Substitutions in a nanobody designed against a LysR substrate-binding domain

The target was a LysR substrate-binding domain-containing protein from Pseudomonadota, with the sequence: MRLHPQIKIHISLTDSLVSLIDDHIDLAIRMGRLQSSSLVSRKLCDLQRLIVAAPSYVARFGTPATPQDLAAHNCLEWQGDHDQLNHWKFNIDGAEVEFIAQGNFRSSNGLTLFAMCTEGVGVMRMAEHMALPAIRAGRLVRLLTAFEPRDQTAIHALFRPERRLLPRVRNFVDYLAALFQHPPWLADE

The starting nanobody, numbered sequentially rather than by an antibody scheme, was: QVQLVESGGGLVQAGGSLRLSCAASGSIISTGTHGWYRQAPGKERELVAAITIMGRTKYADSVKGRFTISRDNAKNTVYLQMNSLKPEDTAVYYCNFKHLFRWLSSGDERDYWGKGTPVTVSS

Backbone model:
């Protein structure tokens, strides 16, 4: 039997802070915007967010032609500490626009929002690692593609400064960085 | 261009009721979210209630069940019915309007604020 890895890993899918010190964690993977902290960060890749809905939703309620049309659609909402995720950004003729998503369903659980989106409940702004496989499978359609901005969201490796020089931490971060040059959700490319 | 004018504030005894009104003097009120905020002395401004273009409402936990926000699009007016008032509800109450869209590179203002109407709840 091989010895257990000496690295504790935490994966965060939100902007919520996790204390590495209190959890005995050497390395964390975060998806979202970085907050100011004493942690060292290394960007692994960008992560685009897409506007999507089920084919059944658009068949029933129509396809929005512009971001302004979203005011008449059921936009799935994040609840609680993720409220900034309800601010959907678009590029309209070179100008940056922010839309506040409003609808009849909200959750703090991303898998629940994904399930509701694929069941045709509403429109969602969904991270590409979830959206692209579902689009390829025909469960979701990509909307408003002409208005997509470059996504500023990224996946980061976070670690305590005193762990930066540990060879096992460095080697694992380098391995992750290489892996994320070809993200698994883009595998059919 | 859009002006928000609050009315209906004043002095009331604990347990009493007040109805605040916010009249808009411009763009159609149904193009965004209306809210009531309050600021007590020494505290930050906080959301009290909001109503979306779809008519859905949101309330601060401290007022839920006692306050009701409503909207009359024909009169371009938003109301806050405040029942079972408590001394801790004492604050200046501000009407707010937010457009659903904000043009981040232009002078378009997404937020509009009234001047505020004071509410004092005596024990």
């Amino acid at each position: 039997m091989r010895l257990h890895p000496q690295i504790k890993i935490h994966i965060s899918l939100t902007d919520s802070l996790v204390s590495l010190i209190d959890d005995h964690i050497d390395l964390a993977i975060r998806m979202g915007r970085l907050q100011s902290s004493s942690l060292v960060s290394r960007k692994l890749c960008d992560l685009q967010r897409l506007i999507v809905a089920a084919p059944s939703y658009v068949a029933r309620f129509g396809t929005p032609a512009t971001p302004q049309d979203l005011a008449a659609h059921n936009c799935l909402e994040w609840q609680g500490d993720h409220d900034q995720l309800n601010h959907w950004k678009f590029n309209i003729d070179g100008a940056e626009v922010e839309f506040i998503a409003q609808g009849n369903f909200r959750s703090s659980n991303g898998l629940t929002l994904f399930a509701m989106c694929t069941e045709g409940v509403g429109v969602m702004r969904m991270a590409e690692h979830m959206a692209l496989p579902a689009i390829r499978a025909g469960r979701l359609v990509r909307l408003l593609t002409a208005f997509e901005p470059r996504d500023q969201t990224a996946i980061h490796a976070l670690f305590r400064p005193e762990r930066r020089l540990l060879p096992r931490v460095r080697n694992f971060v380098d391995y992750l960085a290489a892996l994320f040059q070809h993200p698994p959700w883009l595998a059919d490319e | 261009q859009v002006q928000l004018v609050e009315s209906g504030g004043g002095l009331v005894q604990a347990g009493g009721s007040l109805r605040l009104s916010c009249a808009a003097s411009g763009s159609i009120i149904s193009t965004g979210t209306h809210g009531w905020y309050r600021q007590a002395p020494g505290k930050e401004r906080e959301l009290v209630a909001a109503i979306t273009i779809m008519g859905r409402t949101k309330y601060a936990d401290s007022v839920k069940g006692r306050f009701t926000i409503s909207r009359d699009n024909a009169k371009n007016t938003v109301y806050l019915q405040m029942n079972s008032l408590k001394p801790e509800d004492t604050a200046v109450y501000y009407c707010n309007f937010k457009h659903l869209f904000r043009w981040l590179s232009s002078g378009d203002e997404r937020d509009y604020w009234g001047k505020g109407t004071p509410v004092t709840v005596s024990s």

All structures and binding effects were computational predictions, and none was measured experimentally.

The binder with F101Y+S105I was predicted to underperform the running best, then the starting design. In CDR3, Phe101 had packed against target Pro67, Gln68, Val97 and Phe99, while Ser105 had only grazed target Ala95 and Glu96. The variant could not be placed reliably on the target. A hydroxyl may have been unwelcome in the largely nonpolar site around Phe101, but the two effects could not be separated.

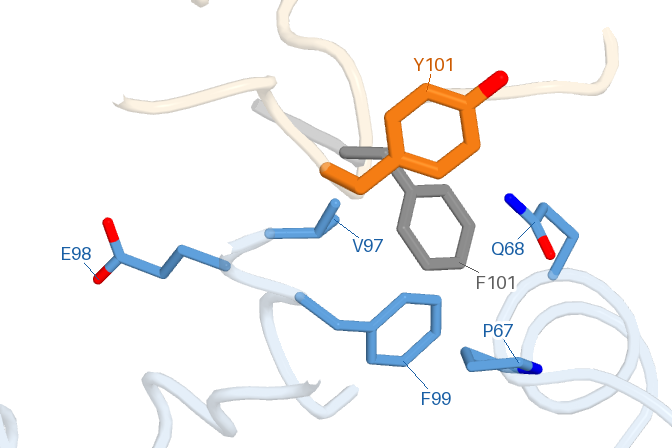
F101Y near target Pro67, Gln68, Val97, Glu98 and Phe99, with the old side chain gray, the new one orange and target residues blue. Dashes in these pictures mark polar contacts in a single prediction; the discussion ignores those that don't recur across predictions.

For L104K, the prediction was likely worse binding. Leu104 in CDR3 had formed a backbone hydrogen bond with target Glu96 and packed against both Glu96 and Glu98. Lysine might have paired with these acids, yet no dependable complex emerged. This suggested that leucine's packing against their carbon chains was worth more than a complementary charge.

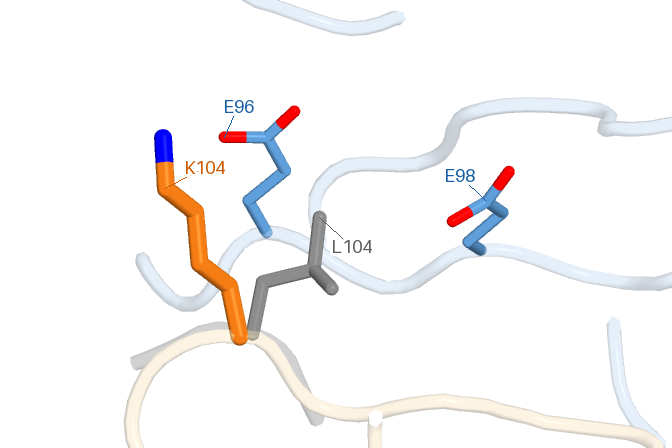
L104K beside target Glu96 and Glu98.

The R56D+R102Y variant was expected to show weaker binding than the running best. Arg56 in CDR2 had hydrogen-bonded to the backbone of target Gly103, and Arg102 in CDR3 had paired backbone to backbone with target Glu98. The variant's binding mode was uncertain. Aspartate could not have donated arginine's hydrogen bond, and tyrosine removed a positive charge near Glu98, so either may have contributed.

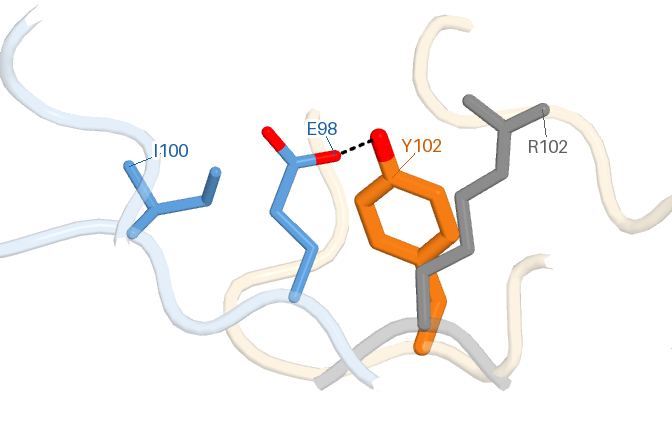
R102Y beside target Glu98 and Ile100.

The I53T variant looked, in the model, like a better binder than the running best. Ile53 in CDR2 had packed against Ala71 in a target helix, whereas threonine hydrogen-bonded to that residue's backbone. Binder Met54 also gained contacts with target Ala72 and His73, and binder Leu104 with target Lys89. The smaller, polar side chain probably anchored CDR2 and let it settle closer. I53T was carried forward.

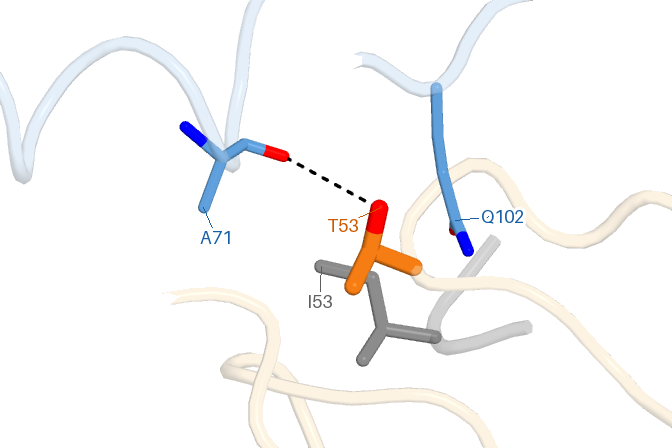
I53T near target Ala71 and Gln102.

The binder with R102E was predicted to underperform the running best by a wide margin. In the running best, Arg102 now formed a salt bridge with target Glu98 in addition to their backbone hydrogen bond. With glutamate, no credible docked structure was obtained, presumably because an attraction had become a repulsion between two acids.

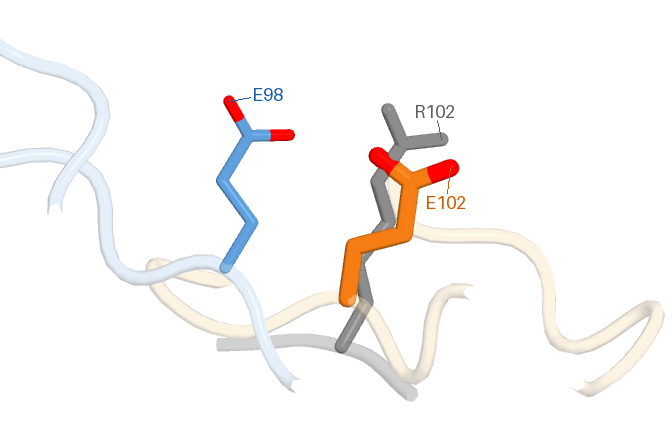
R102E beside target Glu98.

For K98F+W103R, the calculation indicated likely better binding. In CDR3, Lys98 had made no persistent target contact, whereas Phe98 packed against target Ile100, a suitable partner for a nonpolar ring. Binder Trp103 had contacted target Ile92, Ala95 and Val97, of which Arg103 retained only Ala95, and binder Leu104 lost its contact with target Lys89. The new aromatic packing may have outweighed these losses, but neither substitution was tested alone. Both were retained.

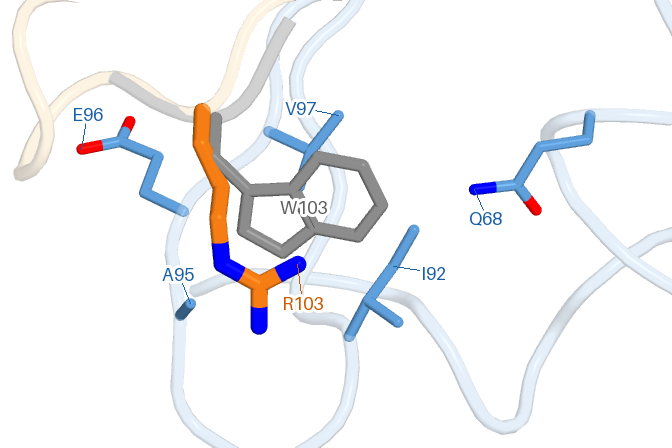
W103R near target Gln68, Ile92, Ala95, Glu96 and Val97.

The R56Q+R102H variant was expected to bind more weakly than the running best. Binder Arg56 had hydrogen-bonded to target Gly103 and packed against Asn104, but the shorter glutamine only brushed them. Binder His102 kept the backbone hydrogen bond to target Glu98 and lost the salt bridge. Added packing of binder Thr52 against target Gln102, and of binder Leu104 against target Lys89, apparently did not compensate for losing the arginines' reach and charge.

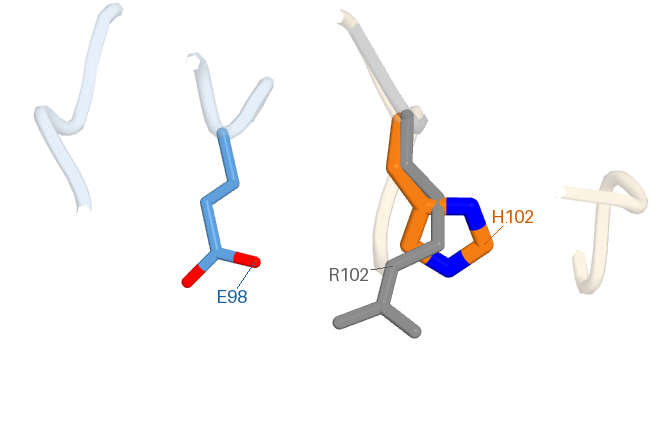
R102H beside target Glu98.

The modelled T31L+S105D variant looked like a better binder than the running best. Thr31 in CDR1 had scarcely reached target Ala71, whereas the longer leucine packed against target Gln68. Binder Asp105, like the serine before it, stayed at the margin near target Glu96. Elsewhere, binder Leu104 regained target Lys89, while binder Thr33 lost its hydrogen bond to target Gln102 and binder Arg103 lost its packing against target Ala95. The new leucine contact was the more plausible source of the gain, and both substitutions were carried forward.

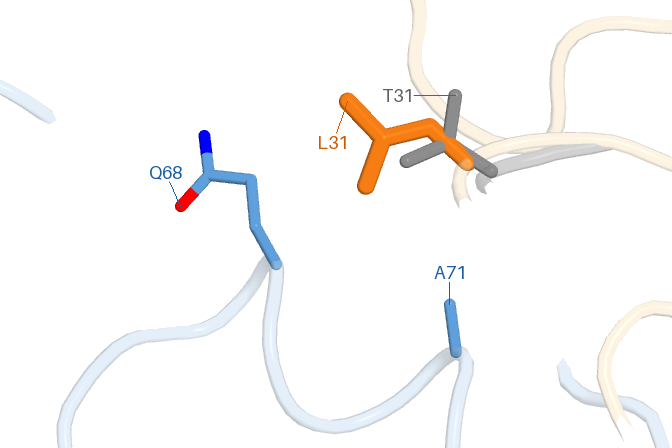
T31L near target Gln68 and Ala71.

The binder with H99S was predicted to underperform the running best severely. Neither histidine nor serine at this CDR3 position contacted the target consistently, and the only other change was added packing between binder Leu100 and target Ile100. The contacts did not explain the loss, although His99 may have supported the shape of the loop.

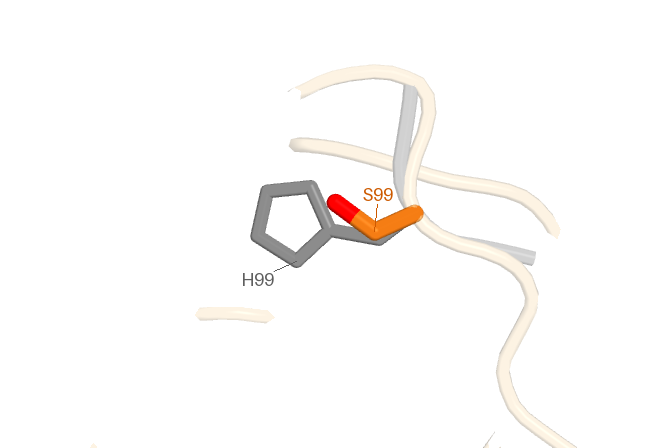
H99S, with no target residue close enough to be drawn.

For M54L+S106V, the prediction was likely no change in binding. In CDR2, Leu54 preserved methionine's packing against target Ala72 and His73 and added Asn74, while CDR3 position 106 had no lasting target contact with either side chain. One nonpolar residue seemed to stand in for another without benefit, and the pair was not adopted.

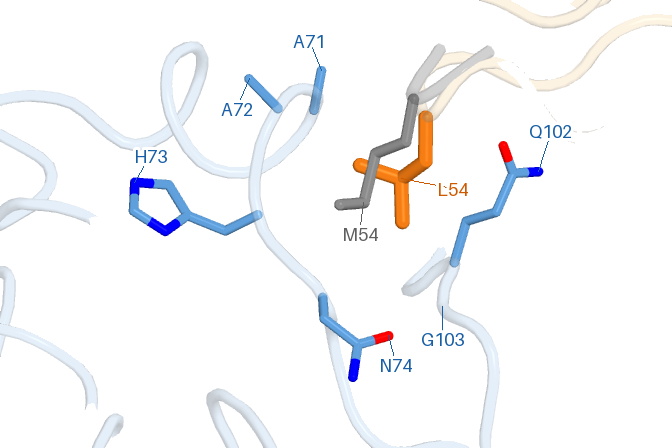
M54L near target Ala71, Ala72, His73, Asn74, Gln102 and Gly103.

The T33S+F101W variant was expected to show much weaker binding than the running best. CDR1 position 33 remained in marginal contact with target Gln102. Binder Trp101 kept all of phenylalanine's partners and also reached target Phe90, and binder Leu100 gained packing against target Ile100. These added contacts did not account for the outcome. The larger ring may have crowded its site, although an effect of T33S could not be excluded.

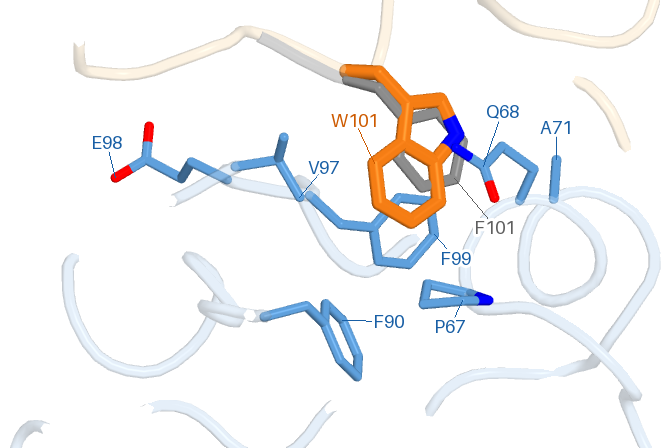
F101W near target Pro67, Gln68, Ala71, Phe90, Val97, Glu98 and Phe99.

The D105S variant looked, computationally, like neither a better nor a worse binder than the running best. Binder Asp105 had lightly touched target Ala95 and Glu96, and the restored serine only skimmed Glu96. Aspartate was kept, but the reversion indicated that T31L had supplied the earlier gain from T31L+S105D.

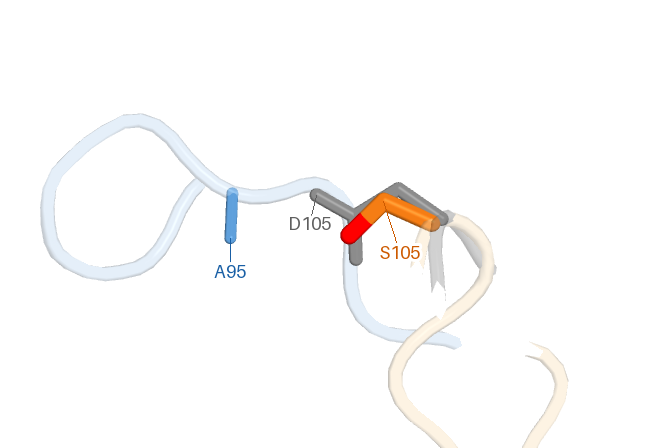
D105S near target Ala95.

The binder with S106V alone was predicted to match the running best. Neither serine nor valine engaged the target steadily, which probably explained the tolerance, and serine was kept. The result also implied that M54L had been roughly neutral when paired with this substitution.

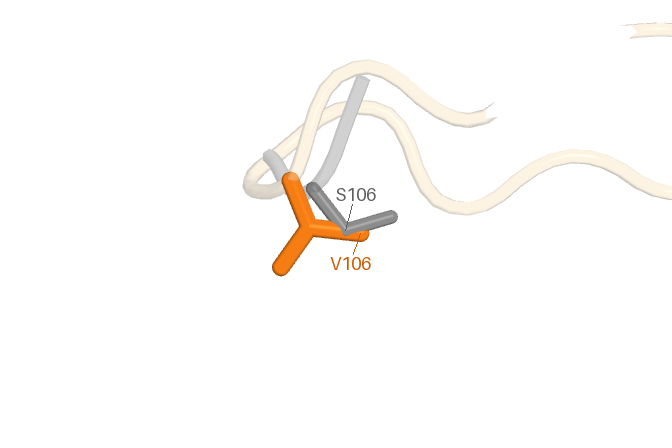
S106V, with no target residue near enough to be shown.

For T33A+L104Q, the calculation indicated likely far worse binding. Binder Thr33 had only grazed target Gln102, whereas binder Leu104 had packed against target Lys89, Glu96 and Glu98 and hydrogen-bonded to the Glu96 backbone. The variant yielded no reliable complex. As with L104K, replacing leucine with a polar residue was a plausible cause, but position 33 had now also been altered in two variants with large predicted losses.

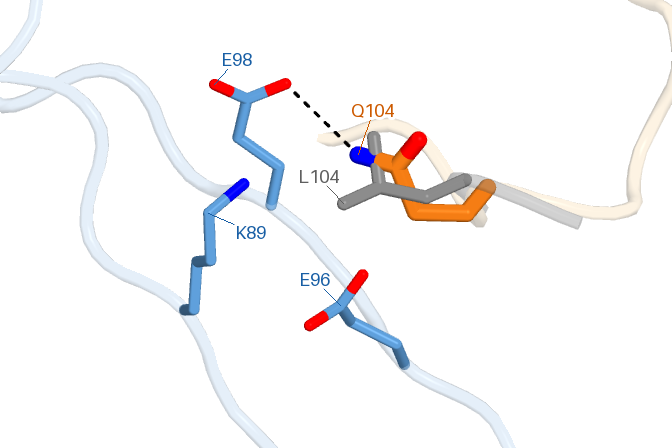
L104Q near target Lys89, Glu96 and Glu98.

The L100H variant was expected to show weaker binding than the running best. Histidine at this CDR3 position kept leucine's packing against target Phe99 and Gln102 and its backbone hydrogen bond with target Ile100. It added another hydrogen bond to the Ile100 backbone, and binder Thr33 recovered its bond to target Gln102. The contacts therefore offered no explanation, though the cost of burying a polar ring may have exceeded these gains.

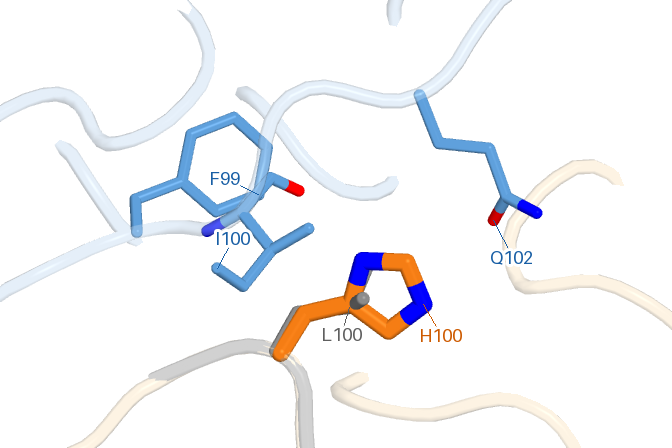
L100H near target Phe99, Ile100 and Gln102.

The best design overall carried T31L+I53T+K98F+W103R+S105D. It had a confidently modelled interface and was predicted to bind far better than the starting nanobody. Its sequence was: QVQLVESGGGLVQAGGSLRLSCAASGSIISLGTHGWYRQAPGKERELVAAITTMGRTKYADSVKGRFTISRDNAKNTVYLQMNSLKPEDTAVYYCNFFHLFRRLDSGDERDYWGKGTPVTVSS

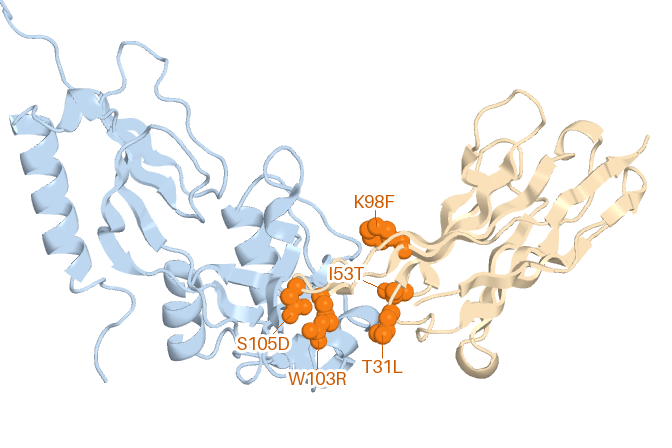
The final complex, with the target pale blue, the binder pale orange and side chains that differ from the start shown as orange spheres.

Overall, the predictions favored a CDR3 that lay along the target strand from Glu96 to Ile100, held by backbone hydrogen bonds from binder positions 100, 102 and 104. The preferred binder side chains there were nonpolar leucine at 100 and 104, phenylalanine at 101, and arginine at 102, which joined binder Arg110 in forming salt bridges to target Glu98. Binder Phe98 added packing against target Ile100, although its benefit was not isolated. Outside CDR3, the predictions favored leucine at binder position 31 against target Gln68, a small hydrogen-bonding residue at 53 against target Ala71, methionine or leucine at 54, and arginine at 56 reaching the target Gly103 backbone.

Binder positions 105 and 106 tolerated the exchanges tested singly. The predictions argued against an acid at binder position 102, polar replacements for Leu100 or Leu104, and serine in place of His99. Larger rings at 101 and replacements for Thr33 or Arg56 also appeared unfavorable, but were tested only in pairs. Additional contacts alone did not ensure better predicted binding.